# Tuning a nanobody against a Microviridae nonstructural protein

The target is a nonstructural protein, or possibly one domain of it, from an unclassified member of the Microviridae, a family of small bacteriophages.

Target sequence: MLSKLFGIYDSKVGAWLQPFYSQSVGSAERAIERLVADPEHNFCQYASDFTLFELGSFDDATGLHSMLSTPHSLGLFVNYKRRNLEETAVSRVSG

Starting nanobody: EVQLVESGGGLVQAGGSLRLSCAASGFTISNKYMTWYRQAPGKEREWVAAIYSGGRTGYADSVKGRFTISRDNSKNTVYLQMNSLKPEDTAVYYCNVYENPSVENMKFYWGQGTQVTVSS

The predicted pose of the binder on its target:
Amino acid sequence: MLSKLFGIYDSKVGAWLQPFYSQSVGSAERAIERLVADPEHNFCQYASDFTLFELGSFDDATGLHSMLSTPHSLGLFVNYKRRNLEETAVSRVSG
Amino acid sequence: EVQLVESGGGLVQAGGSLRLSCAASGFTISNKYMTWYRQAPGKEREWVAAIYSGGRTGYADSVKGRFTISRDNSKNTVYLQMNSLKPEDTAVYYCNVYENPSVENMKFYWGQGTQVTVSS
Repeated sequence: MLSKLFGIYDSKVGAWLQPFYSQSVGSAERAIERLVADPEHNFCQYASDFTLFELGSFDDATGLHSMLSTPHSLGLFVNYKRRNLEETAVSRVSG
Repeated sequence: EVQLVESGGGLVQAGGSLRLSCAASGFTISNKYMTWYRQAPGKEREWVAAIYSGGRTGYADSVKGRFTISRDNSKNTVYLQMNSLKPEDTAVYYCNVYENPSVENMKFYWGQGTQVTVSS
């Protein structure tokens, strides 16, 4: 079974946070949406400084990683705040 | 349970020094992304310093050369050595850790903070 490896880059410091695994890009993105929705998290307060990246995959049958030659950007955390605001606005209008 | 407890704050005259401690429990600090932030009354929380999993450190421009972040894995504690303190350094100082035990539980944990007051 393959899992995907993700990273968070902090451009203010020029360094990476601890990487994490997820089964899909979608589940990683939903985790970021939750983090940026919490006003007490620095991810929310400094959402323009953090970027989500896909880094590679891990195969639990072989124990091997397959790393992308270049980290693939999935966007700034601030973009995930905008997704939440758009969803909230649509819900209010349609309700 | 992840807990962070800051200590070492107090009242100090300008030009003085303090060392803050952040004692961690519920996890091992080795190879963790750990940070110090500060917040003065009526202001936004400001990043101060970070120590990364590989031991690299980063500092805000306002404290570079005066403050040093370090960790002692044997005591499970992160430190902030603050030298040449200025009245502008007056704030509540918070220790922070990023944890990702699963995609469902990715978050920052904060300590309660310790007050630093620098008199002129």

The site spans target strand residues such as D10, A15 and F20, helical residues such as R34, L35, N42 and F43, and loop residues such as V13, L17 and H41. Numbering is sequential along each chain, without an antibody scheme.

Nothing here is measured in a lab: every structure and every outcome is a computer prediction. Each candidate makes swaps in the nanobody and is compared with the parent sequence, the best design so far.

## K32Y + Y59F + Y98F + E104D

Q: In the binder's CDR3, Y98 lies against target L17, Q18 and F43, with a backbone hydrogen bond to Q18, and E104 grazes R34. K32 (CDR1) brushes target Q18, while Y59 (CDR2) has no steady contact. What happens when all four change?

A: Predicted binding is improved, and this becomes the parent sequence. F98 trades target Q18 for L35, while the other new residues make little or no contact. Dropping a hydroxyl plausibly suits the greasy L17, L35 and F43 patch, though no swap can be credited alone.

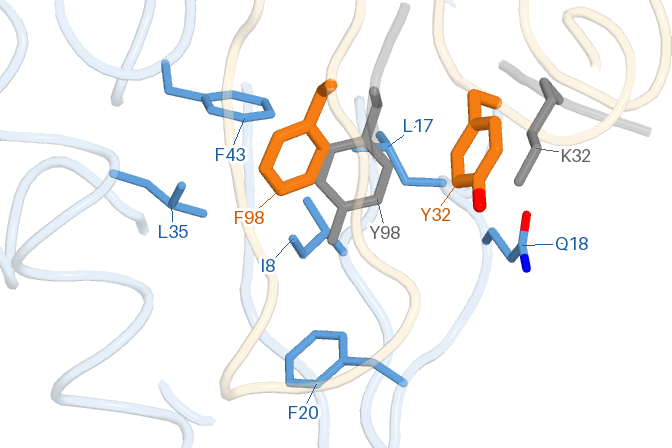
Y98F and K32Y near target L17, Q18, L35 and F43, with old side chains gray, new ones orange and target residues blue. Here and below, any dashes link polar atoms that lie close in one sampled model; the text goes by what most predictions agree on, which may be fewer bonds.

## R56A + F108Q

Q: Binder R56 (CDR2) rests on target G14 and A15, hydrogen-bonding to the G14 backbone. F108 (CDR3) meets target L35, H41 and F43. How do alanine and glutamine fare?

A: The pair is predicted to be damaging. The binder shifts, and A56 only skims target V13 and A15. Q108 hydrogen-bonds to N42 and the E40 backbone but leaves L35 and F43, so the new bonds apparently do not repay the losses.

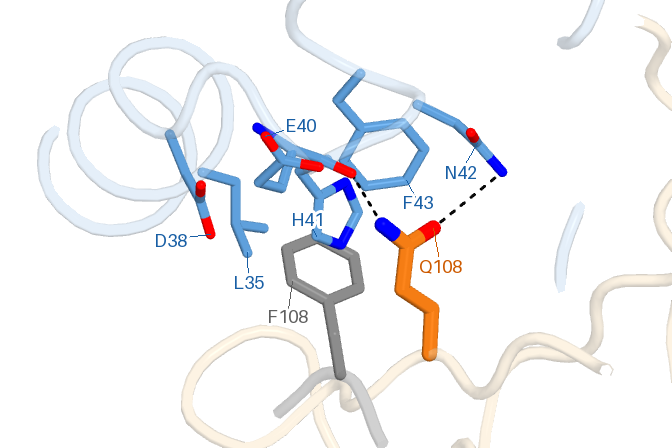
F108Q beside target L35, E40, H41, N42 and F43.

## V103I

Q: Binder V103 (CDR3) nestles among target F20, S22, S27 and A31, and its backbone hydrogen-bonds to R34. Is there room for another carbon?

A: Predicted binding is reduced. I103 keeps only target S22, suggesting that the extra bulk lifts it out of a snug hollow.

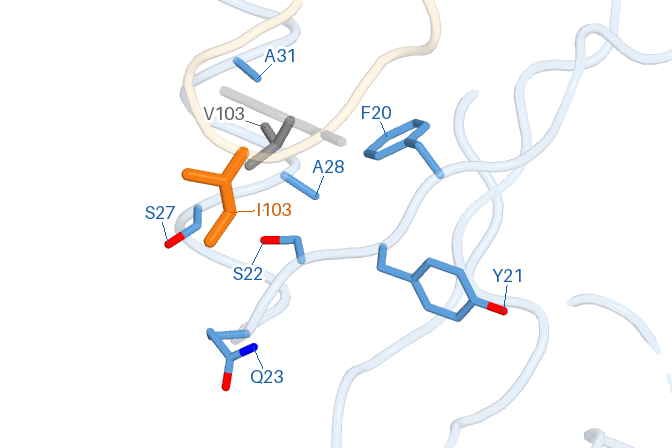
V103I among target F20, S22, S27 and A31.

## Y32R + Y52R + N100S + F108N

Q: Binder Y52 (CDR2) hydrogen-bonds to target D10 and covers V13, A15, W16 and L17. Y32 brushes target Q18, N100 (CDR3) bonds to its backbone, and F108 meets L35, H41 and F43. Can polar and charged residues take over?

A: Predicted binding is sharply reduced, and the binder can no longer be placed reliably. Removing three aromatic rings together may strip away too much packing, but the blame cannot be divided.

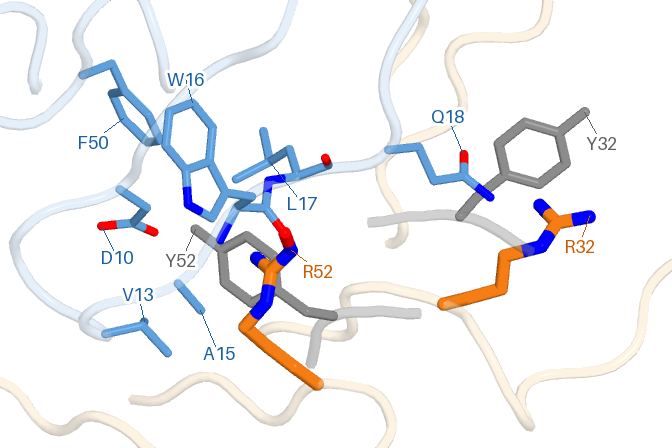
Y52R and Y32R near target D10, V13, A15, W16, L17 and Q18.

## F98Y + V103I

Q: Binder F98 sits against target L17, L35 and F43, and V103 occupies the hollow by F20. What if tyrosine returns alongside isoleucine?

A: This combination is predicted to be damaging. Y98 loses target L35, and I103 merely grazes A31. Since V103I is unfavorable alone, the hydroxyl's own cost remains unclear.

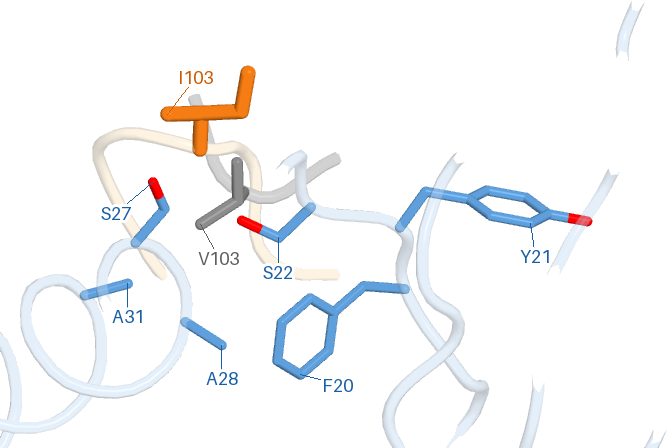
V103I near target F20, S22, S27 and A31.

## N31D + S102P

Q: Binder N31 (CDR1) lightly touches target Q18, and S102 (CDR3) skims F20 and Y21. Do these fringe positions matter?

A: Predicted binding is reduced. D31 still brushes target Q18, P102 has no steady contact, and nearby CDR3 residues actually gain some. The contacts do not explain the decline, though proline might constrain the loop awkwardly.

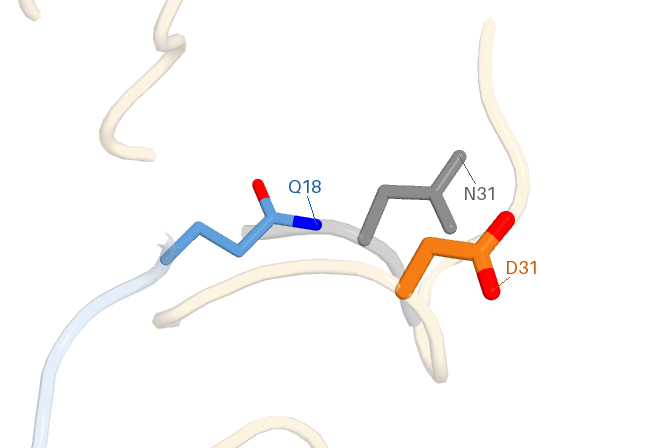
N31D next to target Q18.

## Y33W

Q: Binder Y33 (CDR1) leans on target L17 and F43 and hydrogen-bonds to N42. Does a larger aromatic fit?

A: The swap is predicted to be severely damaging, leaving no trustworthy placement. Tryptophan lacks tyrosine's hydroxyl and is probably too broad for this spot.

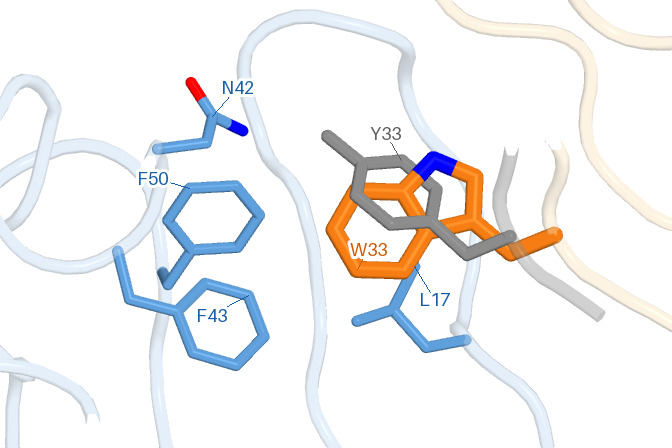
Y33W among target L17, N42 and F43.

## N100I

Q: Binder N100 hydrogen-bonds to the backbone of target Q18. What comes of a side chain that cannot?

A: Isoleucine is predicted to be advantageous and joins the parent sequence. I100 settles against target Q18 and F20, although binder Y33 loses touch with F43. Covering the F20 ring is probably worth more than a polar bond that water can also supply.

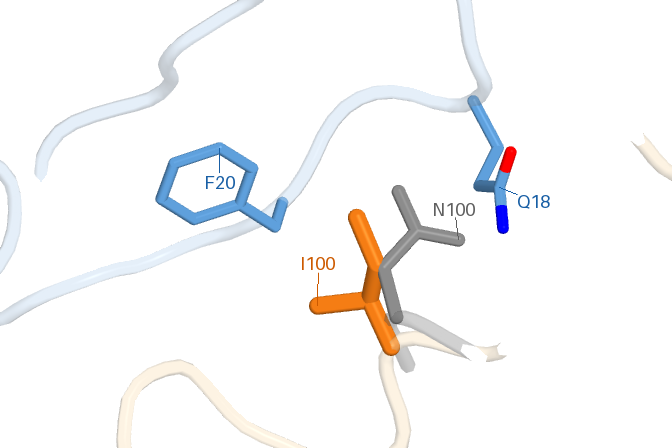
N100I beside target Q18 and F20.

## F59Y + V103T

Q: Binder F59 grazes target K12. V103 now contacts target F20 and S22, with its backbone bond to R34. What does a hydroxyl at each position do?

A: Predicted binding is reduced. Yet Y59 gains a backbone hydrogen bond to target K12, and T103 touches F20 and A31 while bonding to S27 and R34. One possibility is that burying threonine's hydroxyl costs more than its bond returns.

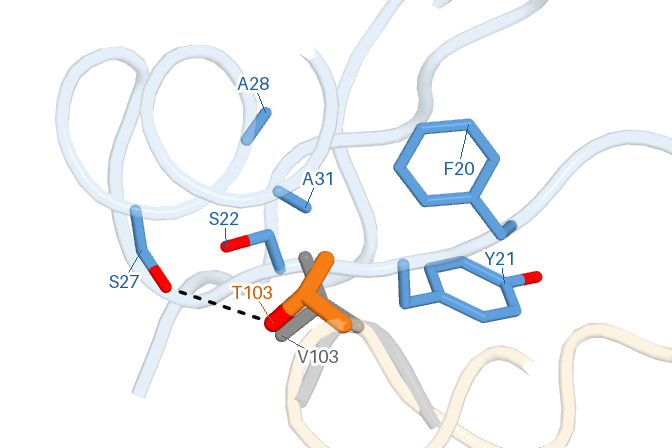
V103T among target F20, S22, S27 and A31.

## F59Y + V103I

Q: With binder F59 still grazing target K12 and V103 against F20 and S22, how does tyrosine pair with isoleucine?

A: These swaps are predicted to be damaging. Y59 stays marginal, while I103 keeps valine's contacts and adds target A31. The contacts offer no explanation here, but the result matches the earlier isoleucine candidates.

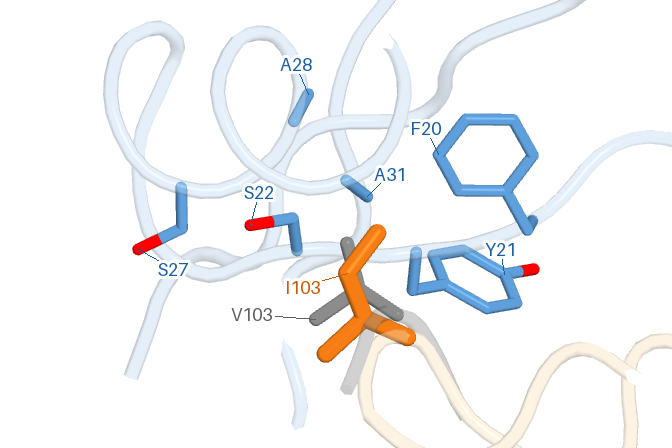
V103I beside target F20, S22 and A31.

## R56K + P101L

Q: Binder R56 lies along target G14 and A15 and bonds to the G14 backbone, while P101 (CDR3) has no steady partner. What about lysine and leucine?

A: Predicted binding is improved, so both swaps carry forward. K56 preserves the bond to target G14 and the contact with A15, and L101 stays off the target. With no new contact to point to, a more relaxed CDR3 is only a guess.

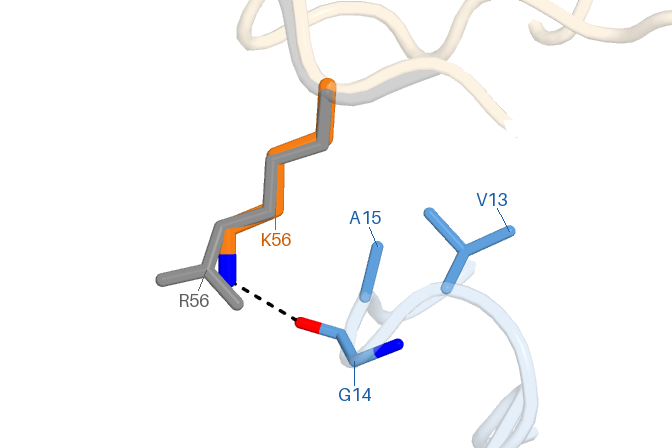
R56K alongside target V13, G14 and A15.

## Y52L + F59R

Q: Binder Y52 hydrogen-bonds to target D10 and covers V13 and A15 through L17, while F59 grazes K12. Can leucine and arginine stand in?

A: The candidate's predicted binding is reduced. L52 keeps the other contacts but loses target D10, and both R59 and binder W47 lose touch with K12. The missing hydroxyl-to-carboxylate bond is a likely contributor, though it is not tested alone.

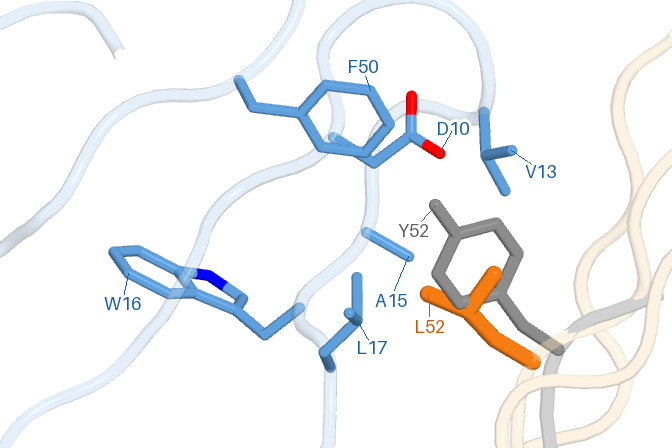
Y52L near target D10, V13, A15, W16 and L17.

## F98V

Q: Binder F98 bridges target L17, L35 and F43. Will a smaller hydrophobic residue serve?

A: Valine is predicted to be highly damaging. V98 reaches only target F43, and contacts gained elsewhere do not compensate. It seems too short to span the patch.

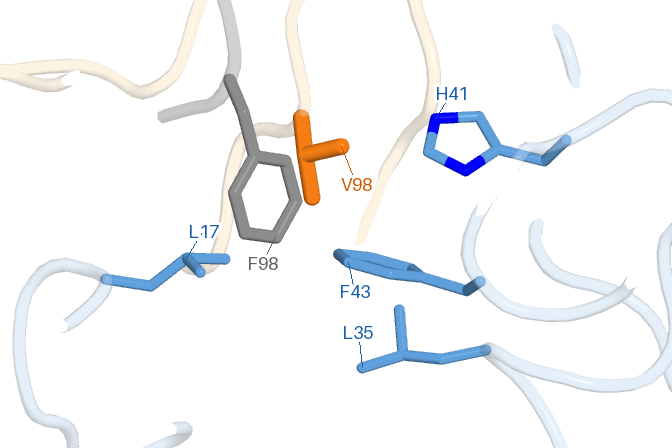
F98V facing target L17, L35 and F43.

## N31H + F98M

Q: Binder N31 brushes target Q18, and F98 spans L17, L35 and F43. How do histidine and a long, flexible methionine compare?

A: Predicted binding is reduced. H31 remains peripheral and M98 holds only target F43, while binder Y33 and Y37 each lose a hydrogen bond to N42. Methionine probably fills this space less well than a flat ring, although N31H may contribute.

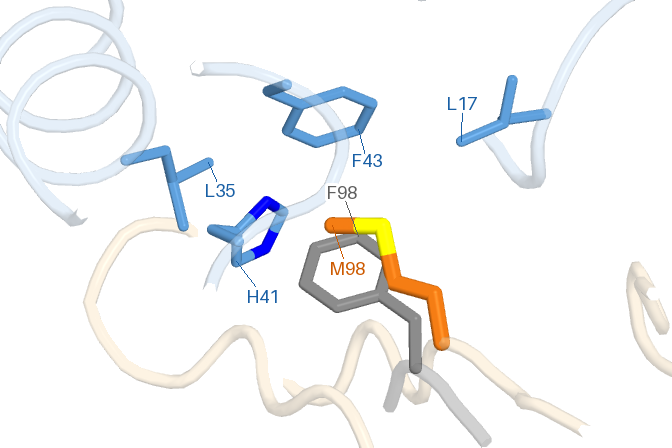
F98M facing target L17, L35 and F43.

## F59D + F108T

Q: Binder F59 grazes target K12, and F108 meets L35, H41 and F43. What follows when both rings give way to small polar groups?

A: The pair is predicted to be tolerated, with no clear gain, so the parent sequence stays. T108 only skims target H41, but D59 makes a backbone hydrogen bond to K12 and binder Y37 bonds to H41. Gains may offset losses, or the ring at 108 may matter less than it appears to.

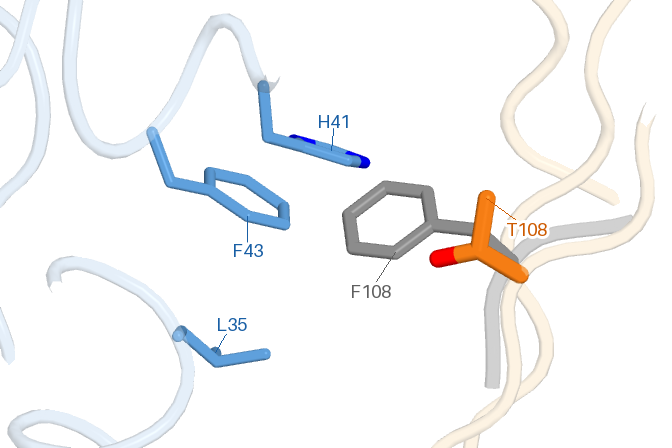
F108T near target L35, H41 and F43.

## E99M + K107R

Q: Neither E99 nor K107 in the binder's CDR3 touches the target steadily. Can changing them make a difference?

A: Together they are predicted to be advantageous, and both enter the parent sequence. M99 and R107 also lack steady contacts, so any effect is presumably indirect, perhaps through loop shape or the loss of a negative charge.

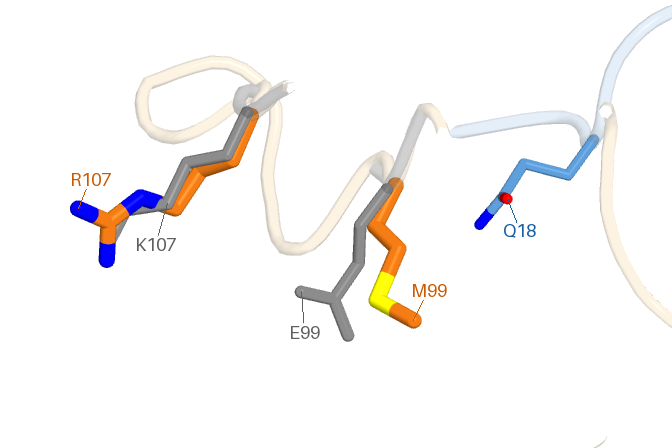
E99M and K107R, with target Q18 nearby.

## T57P

Q: Binder T57 (CDR2) makes only glancing contact with target V13. How does a rigid proline do?

A: Predicted binding is essentially unchanged, and the swap is not kept. P57 grazes target V13 just as lightly, suggesting this side chain contributes little.

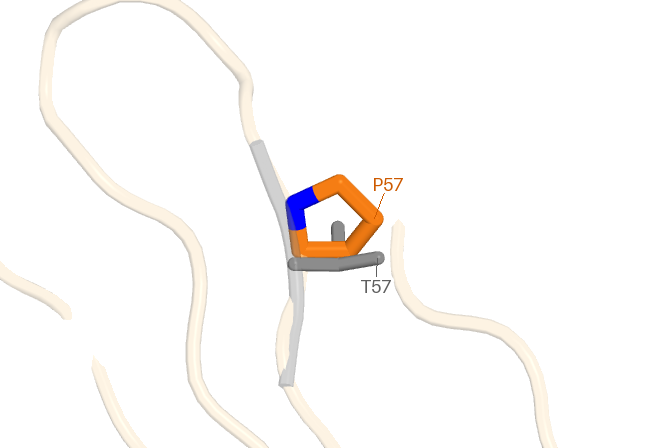
T57P, with no target residue close enough to be drawn.

## F108Y

Q: Binder F108 now rests against target H41 and F43. What does an added hydroxyl change?

A: Tyrosine is predicted to be tolerated but brings no clear benefit, so phenylalanine stays. Y108 keeps the same partners, and its hydroxyl apparently neither clashes nor finds a bond.

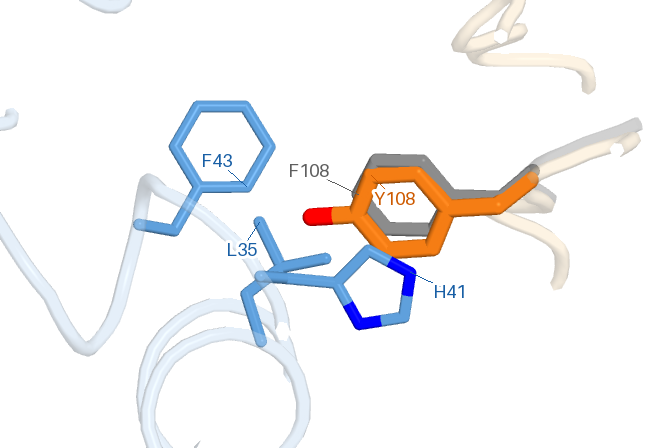
F108Y beside target L35, H41 and F43.

## The best design

The overall best carries K32Y + R56K + Y59F + Y98F + E99M + N100I + P101L + E104D + K107R. Its predicted binding is greatly improved over the start, with a confidently modelled interface.

Final nanobody: EVQLVESGGGLVQAGGSLRLSCAASGFTISNYYMTWYRQAPGKEREWVAAIYSGGKTGFADSVKGRFTISRDNSKNTVYLQMNSLKPEDTAVYYCNVFMILSVDNMRFYWGQGTQVTVSS

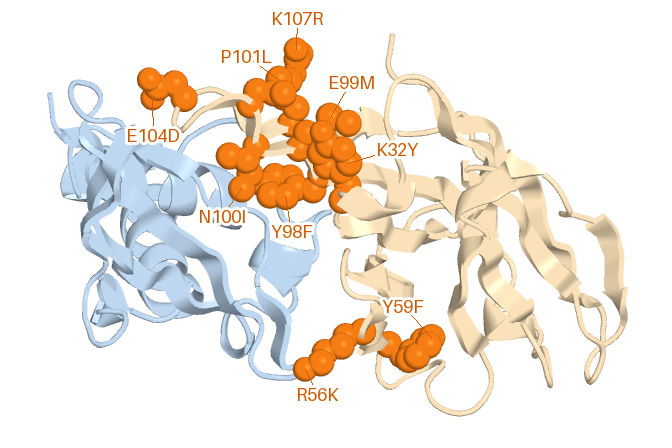
The whole final complex, with the target pale blue, the binder pale orange and side chains that differ from the start as orange spheres.

## What this target wants

The predictions favor a closely fitted hydrophobic core supplied by CDR3. Phenylalanine at binder position 98 spans target L17, L35 and F43, while I100, V103 and M106 gather around target F20. Position 103 prefers valine, as every candidate with isoleucine or threonine there fares worse.

Around that core, the predictions favor tyrosines that both pack and hydrogen-bond: binder Y33 to target N42, and Y52 to D10. Lysine at 56 reaches the target G14 backbone, and binder D104 forms a salt bridge with R34 in the final model. Framework residues Y37, R45, W47 and W110, never varied, line the target's E40 to Y46 stretch. Position 108 is more forgiving, accepting tyrosine or, alongside F59D, threonine.

The changes to avoid are enlarging Y33, shrinking F98 and replacing several interface aromatics with polar residues at once. New hydrogen bonds alone do not guarantee better predicted binding.